Engineer: The target is an NRDE family protein from an unclassified Porticoccaceae bacterium, and the site mixes aromatic rings with charges of both signs. How does a nanobody cover the greasy parts without stranding a charge?

The target sequence is: MCLLAIAFNHRPDVALAVCSNRDEFYQRPTLPMHWWQDMPVLAGRDKKEGGTWMGLSRSGRFAAVTNFRDLSKPGFHEARPKSRGNLVTDFLCSQASAQNWVNSVLESLDLYGGFNLLIYDGEQLLYLNNFNNQVRSLEPGIYALSNHLLDSPWPKVDYARQRLTETLDDQRSNQQICDDLLGLLEKNQNYPDHLLPDTGVSADWERRLSSAFIVAEDYGTRASTSIVLSNSGSSVAERTYIKGIAEQSEIFTF

The starting nanobody is: QVQLVESGGGLVQAGGSLRLSCAASGRTYIIFRVGWFRQAQGKEREFVATIILEDDFTYYTNSVKGRFTISRDDATNTVYLQMNSLKPEDTAIYYCAAALDLFGLSLERTSEFNYWGQGTQVTVSS

The two are predicted to dock like this:
């Protein structure tokens, strides 16, 4: 939910490489990544809304969603009719191309809270947000995202992009890439105030959330996930946490 | 620039019910979380319940789970605390509070809440 880096066709043998941290209240009930029984999705599951923030299909589709933080909108932050996690599951279960699927949802974007969405159909990687209704077909390269627009110049976004690049350039096996990306995501470091973004929230809040790996009293990184989709197969690794202490680790190959 | 006004307090017999209201006015779009706190005479203010307005995630202190329900109404910018099966130990001044942080780092700490109402008295007789 809070930090994602993604490499698209950066290396000829690796179509997609992803590393992600999901930050949330520890008290929010969730399931770690697993193959769902009711639909053909590999993902964690939010037990409140029944959806997910990031997942894969057995056919090699990928989707991830982050919340967009925009404090300029009027009224209470409404409970929107549709959960943003449904964007992920709907795409993963679709047979449509990424472009056709995006076209089919453009008229309903206001039914969701503010979001960034990355979707991969096996050929194209598309970025969509409902803040300025931007749709981008991404060129081969490395991208990163937090709770603002794609590649916003936040210190942890820059860090994740740089480390993903270095990991992929070192000619490693898919499993070695997954393991290294999990290790990268476990960095608990705050940045000096002058490097922090000004998003309209308090400076104390910006400092506490500046780390790639967050540990606070009731909130923090709940899961770190790495994904490699390559010509020789797919690897996924996930580690879950409560208050910075590892709880479970899982590996999926397919 | 946010004002909060509680209402709905009063005297009730043990086992009874009350619904408290917290009406928000001013720049309400900057509120991401509303909490209910209470303070019994001679005691420190304690957490009761909170709701995150974006997706209605709710969290309760253990002593009120299953008896109290927090909810919201966007049309009136109001948050409610439905209190059922009231006990004499629920007697307190009840305060609503609003937090401006998107995902406040503590659910229960008063320092995470930026705006406070004046309080409403709830008295539960035995």
């Amino acid at each position: 939910m809070c930090l994602l880096a993604i490499a698209f066709n950066h290396r000829p043998d690796v179509a997609l490489a992803v590393c992600s941290n999901r930050d949330e209240f520890y008290q929010r009930p969730t399931l770690p990544m697993h193959w769902w029984q009711d639909m053909p999705v590999l993902a964690g599951r939010d037990k409140k809304e029944g959806g997910t923030w990031m997942g894969l299909s057995r056919s090699g589709r990928f989707a991830a969603v982050t919340n967009f933080r925009d404090l300029s909108k009027p009224g209470f932050h409404e409970a929107r009719p549709k959960s943003r996690g449904n964007l992920v599951t709907d795409f993963l279960c679709s047979q449509a191309s990424a472009q056709n699927w995006v076209n089919s949802v453009l008229e309903s974007l206001d039914l969701y809270g503010g979001f960034n969405l990355l979707i991969y159909d096996g050929e194209q990687l598309l970025y969509l947000n409902n803040f300025n209704n931007q749709v981008r077909s991404l060129e081969p390269g490395i991208y990163a995202l937090s709770n603002h627009l794609l590649d916003s110049p936040w210190p942890k976004v820059d860090y994740a992009r740089q480390r993903l690049t270095e990991t992929l350039d070192d000619q490693r096996s898919n499993q070695q890439i997954c393991d290294d990306l999990l290790g990268l995501l476990e960095k608990n470091q705050n940045y000096p105030d002058h490097l922090l973004p000004d998003t309209g929230v308090s400076a104390d809040w910006e400092r506490r959330l500046s780390s790639a790996f967050i540990v606070a009293e009731d909130y923090g990184t709940r899961a770190s996930t790495s994904i490699v989709l390559s010509n020789s197969g797919s690897s996924v690794a996930e580690r879950t946490y409560i208050k910075g202490i590892a709880e479970q680790s899982e590996i999926f190959t397919f | 620039q946010v004002q909060l006004v509680e209402s709905g307090g009063g005297l009730v017999q043990a086992g009874g019910s009350l619904r408290l209201s917290c009406a928000a006015s001013g720049r309400t779009y900057i509120i991401f979380r509303v909490g209910w706190f209470r303070q019994a005479q001679g005691k420190e203010r304690e957490f009761v319940a909170t709701i995150i307005l974006e997706d209605d995630f709710t969290y309760y202190t253990n002593s009120v789970k299953g008896r109290f329900t927090i909810s919201r109404d966007d049309a009136t910018n109001t948050v409610y605390l439905q209190m059922n099966s009231l006990k004499p130990e629920d007697t307190a001044i009840y305060y609503c509070a609003a937090a401006l942080d998107l995902f406040g780092l503590s659910l229960e700490r008063t320092s995470e809440f930026n705006y406070w109402g004046q309080g409403t008295q709830v008295t539960v007789s035995s």

Analyst: All structures and outcomes here are computed, not measured. Numbering runs sequentially along each chain, with no antibody scheme. Each step is compared with the template, the best design so far.

Engineer: Take D55Y/L105N first. In the binder's CDR2, Asp55 forms a salt bridge with target Arg28 and a backbone hydrogen bond to Lys48. In CDR3, Leu105 lies against target Arg208, Ala216 and Tyr219 and pairs backbones with Asp218.

Analyst: The variant ranks worse and is dropped. It has no reliable pose, but removing a charge partner and making a greasy contact polar could each be costly.

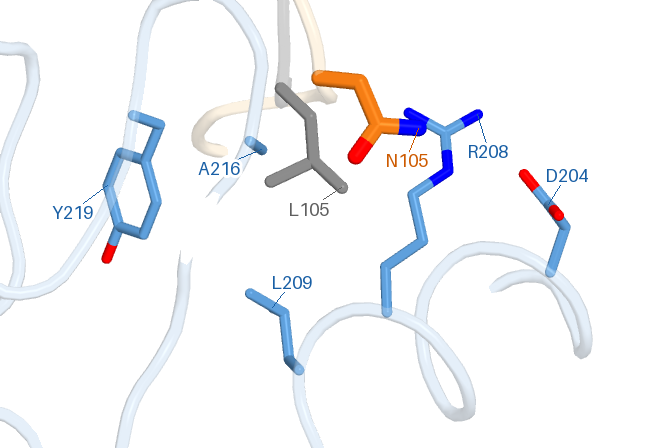
L105N laid onto the template's pose near target Arg208, Ala216 and Tyr219, with the old side chain gray, the new one orange and target residues blue. Only one of the repeated predictions is pictured each time, with dashes for its possible hydrogen bonds; the description keeps to bonds found in a majority of the models.

Engineer: What about F32H/D101R/G104M? Phe32 in CDR1 touches target Leu71 and His77. In CDR3, Asp101 meets Trp205, and Gly104 grazes Phe25 and Tyr219.

Analyst: This is predicted to bind worse, so the template stands. The pose is uncertain, and the effects of a more polar ring, a reversed charge and added bulk cannot be separated.

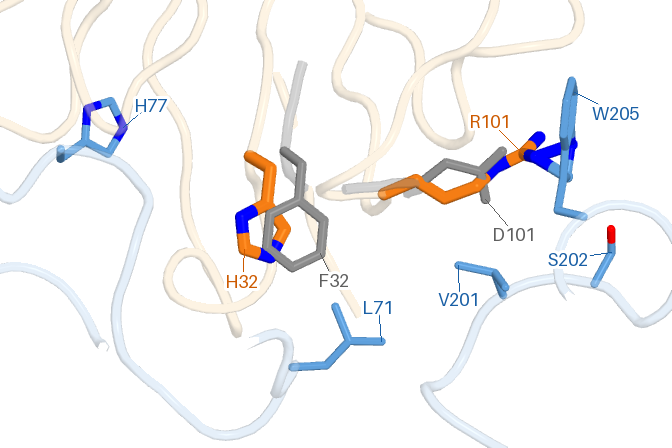
F32H and D101R near target Leu71, His77 and Trp205.

Engineer: And L102F/E112Y, both in CDR3? Leu102 only brushes target Leu71, and Glu112 has no steady partner.

Analyst: The modelled interface improves, making this the template. Phe102 rests against target Arg69, Tyr112 hydrogen-bonds to Arg208, and binder Tyr29 gains a backbone hydrogen bond to Arg69. A flat ring may suit arginine's flat end, though neither substitution is isolated.

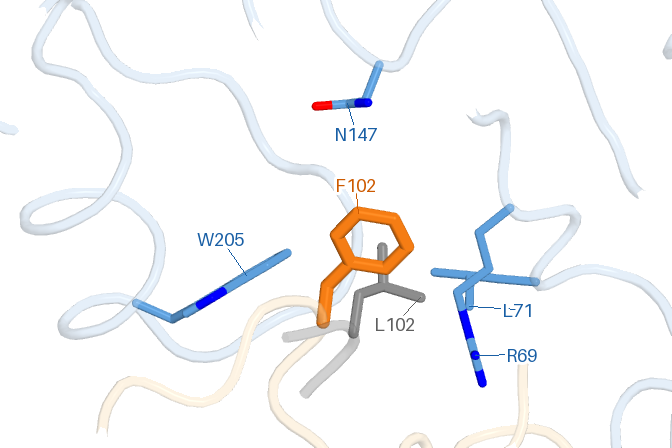
L102F beside target Arg69, Leu71 and Trp205.

Engineer: Next is I30M/L53M/F102Y. Ile30 in CDR1 skims target Arg69, Leu53 in CDR2 touches Phe76, and Phe102 lies on Arg69.

Analyst: It ranks about level and is not kept. Tyr102 retains Arg69 and hydrogen-bonds to target Asn67, but neither methionine finds steady contact, and several hydrogen bonds elsewhere disappear. Gains and losses may cancel.

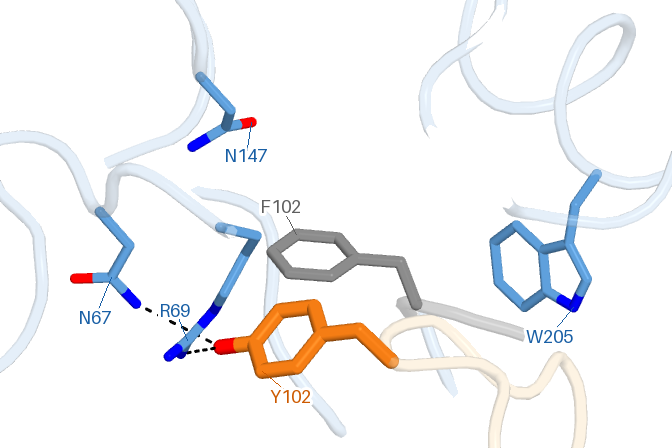
F102Y near target Asn67 and Arg69.

Engineer: How does Y59R/D101Y/F103R fare? Tyr59 in CDR2 meets target Gln27. Asp101 touches Trp205, and Phe103 in CDR3 touches Trp205 and Leu209.

Analyst: It ranks far lower and is discarded, with no dependable pose. Trading two rings for arginines on a face that already carries arginines is one plausible cause.

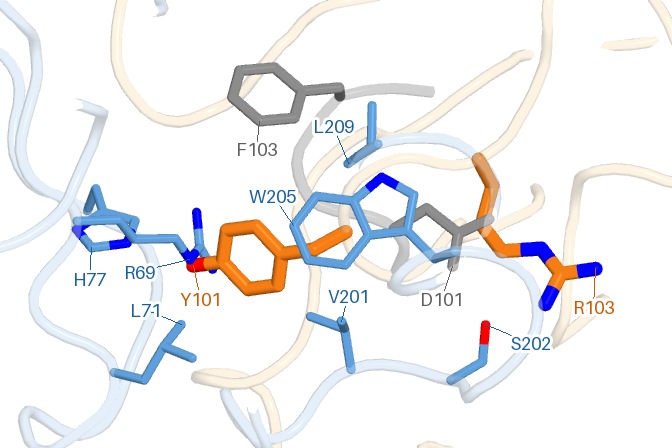
F103R and D101Y laid onto the template's pose near target Val201, Trp205 and Leu209.

Engineer: Consider Y29S/Y112E. Tyr29 in CDR1 covers target Lys73, Pro74 and Gly75 and hydrogen-bonds to Arg69 through the backbone. Tyr112 hydrogen-bonds to Arg208.

Analyst: The ranking hardly moves, and the template stays. Ser29 keeps only Pro74, and Glu112 just brushes Trp205. Binder Phe102 also loses Arg69, and Phe103 loses Leu209. The contacts do not explain why this costs so little.

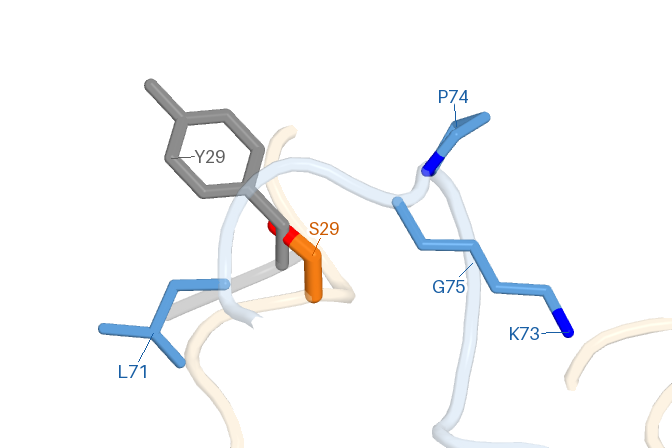
Y29S beside target Lys73, Pro74 and Gly75.

Engineer: What of F103L alone, replacing the ring that touches target Trp205 and Leu209?

Analyst: Predicted binding is essentially unchanged, so Phe103 remains. Leucine keeps both neighbours and reaches Tyr219, which suggests that a hydrophobic side chain suffices without being aromatic.

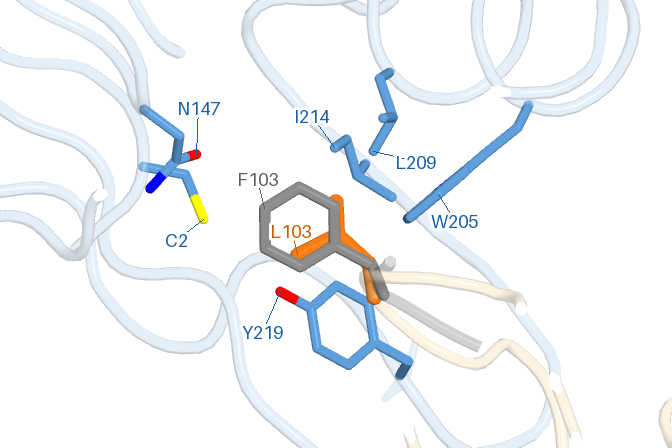
F103L among target Trp205, Leu209 and Tyr219.

Engineer: Then F57W, in CDR2, where Phe57 lies along target Gln27 and Arg28?

Analyst: That ranks higher and becomes the template. Trp57 holds those contacts and extends to target Phe25 and Lys48. The broader indole probably covers more of the aromatic surface and the long polar side chains' carbon stems.

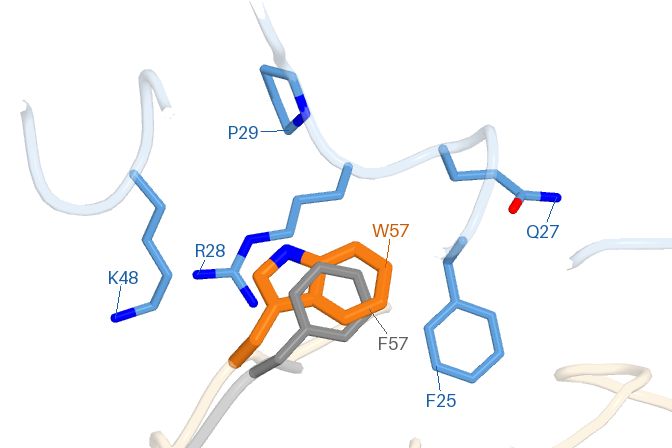
F57W against target Phe25, Gln27, Arg28 and Lys48.

Engineer: Now Y29I/I30L/D55L. In this template Tyr29 touches target Pro74, Ile30 has no steady contact, and Asp55 pairs with Arg28.

Analyst: The modelled interface deteriorates sharply, and nothing is kept. No pose is trustworthy. Both variants lacking Asp55 fare poorly, which hints that its salt bridge matters, though both carry other substitutions.

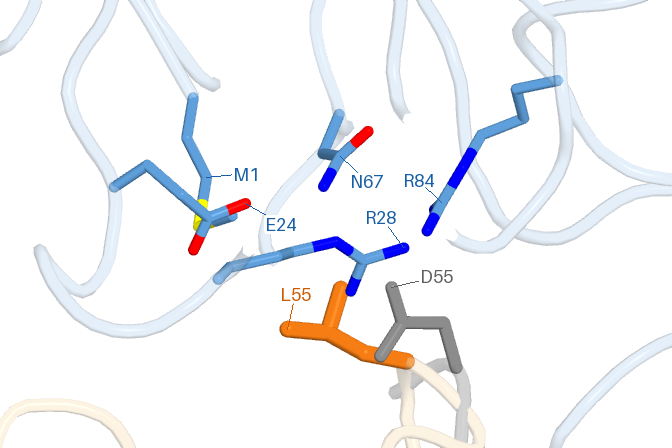
D55L near target Glu24, Arg28 and Arg84.

Engineer: What does L105F do? Leu105 sits against target Trp205, Arg208 and Ala216, with backbone hydrogen bonds to Glu217 and Asp218.

Analyst: It ranks much the same and is set aside. Phe105 makes the same contacts, while binder Asp55 regains its backbone bond to Lys48. The ring apparently fits but adds little here.

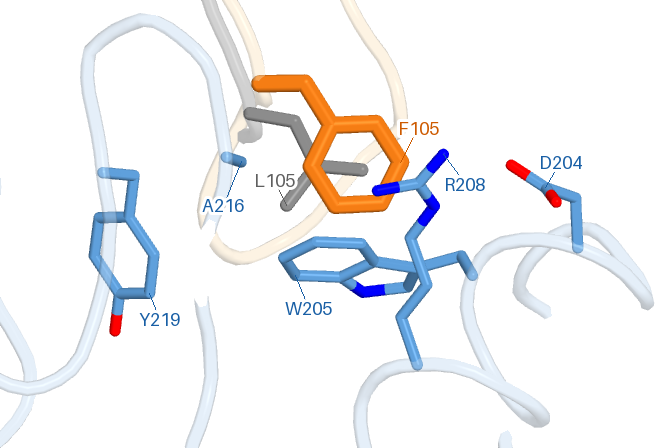
L105F beside target Trp205, Arg208 and Ala216.

Engineer: And Y29F/A99V/L105F? Tyr29 touches target Pro74, Ala99 in CDR3 has no steady partner, and Leu105 sits as before.

Analyst: This combination is predicted to bind better and is carried forward. Phe29 keeps Pro74, and Val99 still lacks steady contact. Phe105 shifts from Trp205 toward Leu209 and Tyr219, retaining Arg208, Ala216 and the Asp218 backbone bond. Since L105F alone is neutral, its companions may help shape the loops, but the contacts do not settle that.

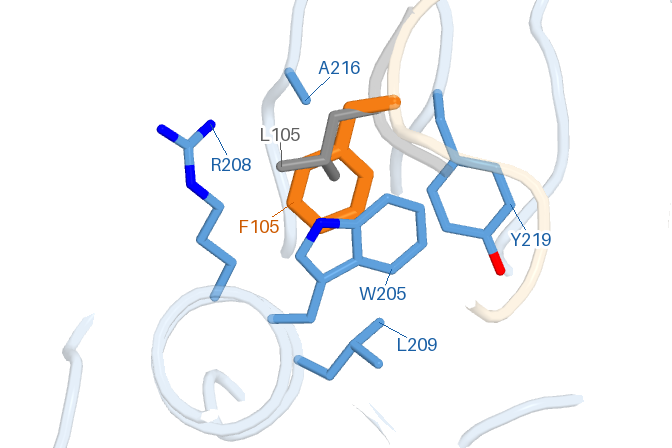
L105F among target Arg208, Leu209, Ala216 and Tyr219.

Engineer: What about Y112E by itself? Tyr112 now leans on target Trp205.

Analyst: It ranks far higher and becomes the template. The restored Glu112 forms a salt bridge with target Arg208. Binder Phe29 gains Leu71, Phe32 gains Arg69, and Ile31 makes a backbone hydrogen bond to His77, while Asp101 leaves Trp205. Glutamate makes no such bridge in the starting design or alongside Y29S, so its benefit probably depends on how the surrounding loops sit.

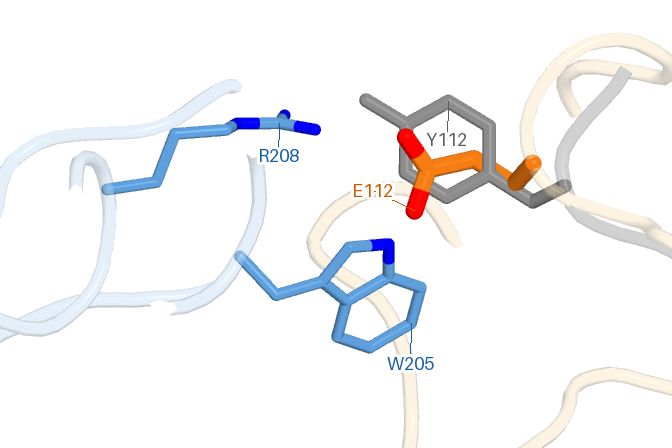
Y112E near target Trp205 and Arg208.

Engineer: Take D56W/F102Y/G104Y. Asp56 in CDR2 grazes target Lys48. Phe102 now nestles against Trp205, Leu209 and Tyr219, and Gly104 lightly meets Phe25, Trp205 and Tyr219.

Analyst: Predicted binding is much worse, so the template holds. Trp56 only skims Lys48 and Ala79. Tyr104 takes up Trp205, while Tyr102 leaves that patch and just brushes Val201. CDR1 loses its contact from Phe29 to Leu71 and backbone bonds to Gly75 and His77. Bulk at 104 may displace its neighbour, or the hydroxyl at 102 may suit this greasier setting poorly.

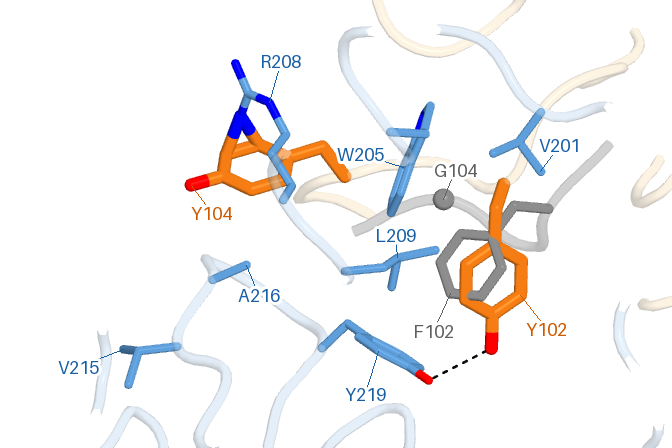
F102Y and G104Y near target Val201, Trp205, Leu209 and Tyr219.

Engineer: And V99M/G104W/F105V? Val99 grazes target Trp205, and Gly104 is as before. Phe105 touches Arg208, Leu209, Ala216 and Tyr219, pairing backbones with Asp218 and Tyr219.

Analyst: The modelled interface deteriorates greatly, and the variant is dropped. Met99 has no steady partner, and Trp104 meets target Phe25 and Tyr219. Val105 touches Trp205 and Ala216 and keeps the Asp218 bond but loses the rest. Binder Ile31 and Phe32 also lose contacts. Crowding at 104 and underfilling at 105 are both plausible.

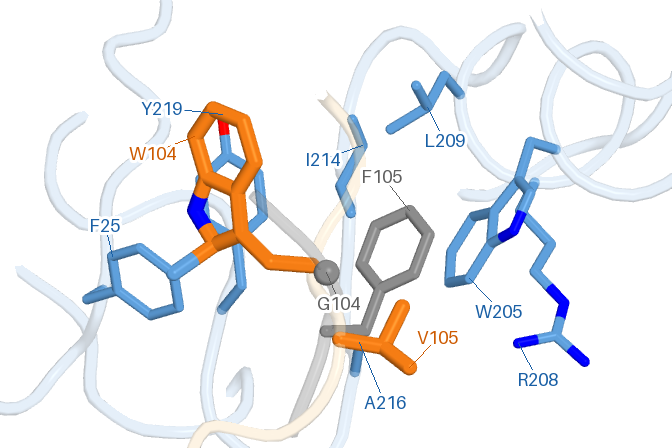
F105V and G104W near target Phe25, Trp205, Ala216 and Tyr219.

Engineer: Which design comes out best?

Analyst: The template from the Y112E step, which differs from the start by Y29F/F57W/A99V/L102F/L105F. It ranks far better than the start, with a confidently predicted interface.

Its sequence is: QVQLVESGGGLVQAGGSLRLSCAASGRTFIIFRVGWFRQAQGKEREFVATIILEDDWTYYTNSVKGRFTISRDDATNTVYLQMNSLKPEDTAIYYCAAVLDFFGFSLERTSEFNYWGQGTQVTVSS

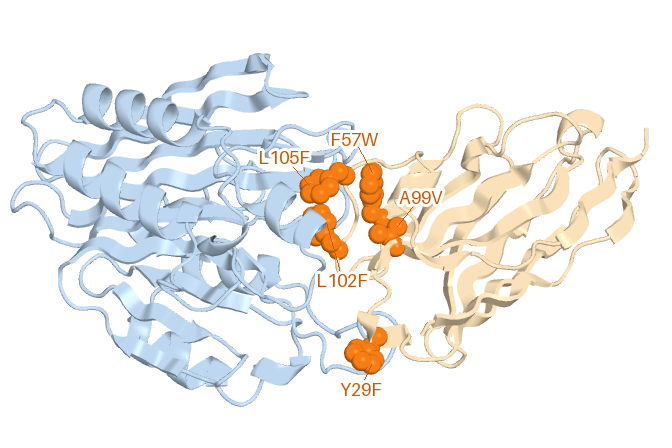
The final complex, with the target pale blue, the binder pale orange and side chains that differ from the start as orange spheres.

Engineer: What does this target want from a binder?

Analyst: The predictions favor hydrophobic cover flanked by matched charges. Binder Phe102 and Phe105 cover the target patch around Trp205, Leu209 and Tyr219, while CDR3's backbone bonds to Asp218. Trp57 spans target Phe25, Gln27, Arg28 and Lys48, and Phe29 and Phe32 hold the loop around Leu71. Position 103 accepts leucine or phenylalanine in the template where they are compared.

For charges, the models favor binder Glu112 opposite target Arg208 once the loops allow it, with Asp55 opposite Arg28, Glu54 opposite Arg84 and Arg109 opposite Glu217. They disfavor variants that replace Asp55, enlarge Gly104, put asparagine or valine at 105, or add arginines to the contact face, although each of those cautions rests on combined substitutions.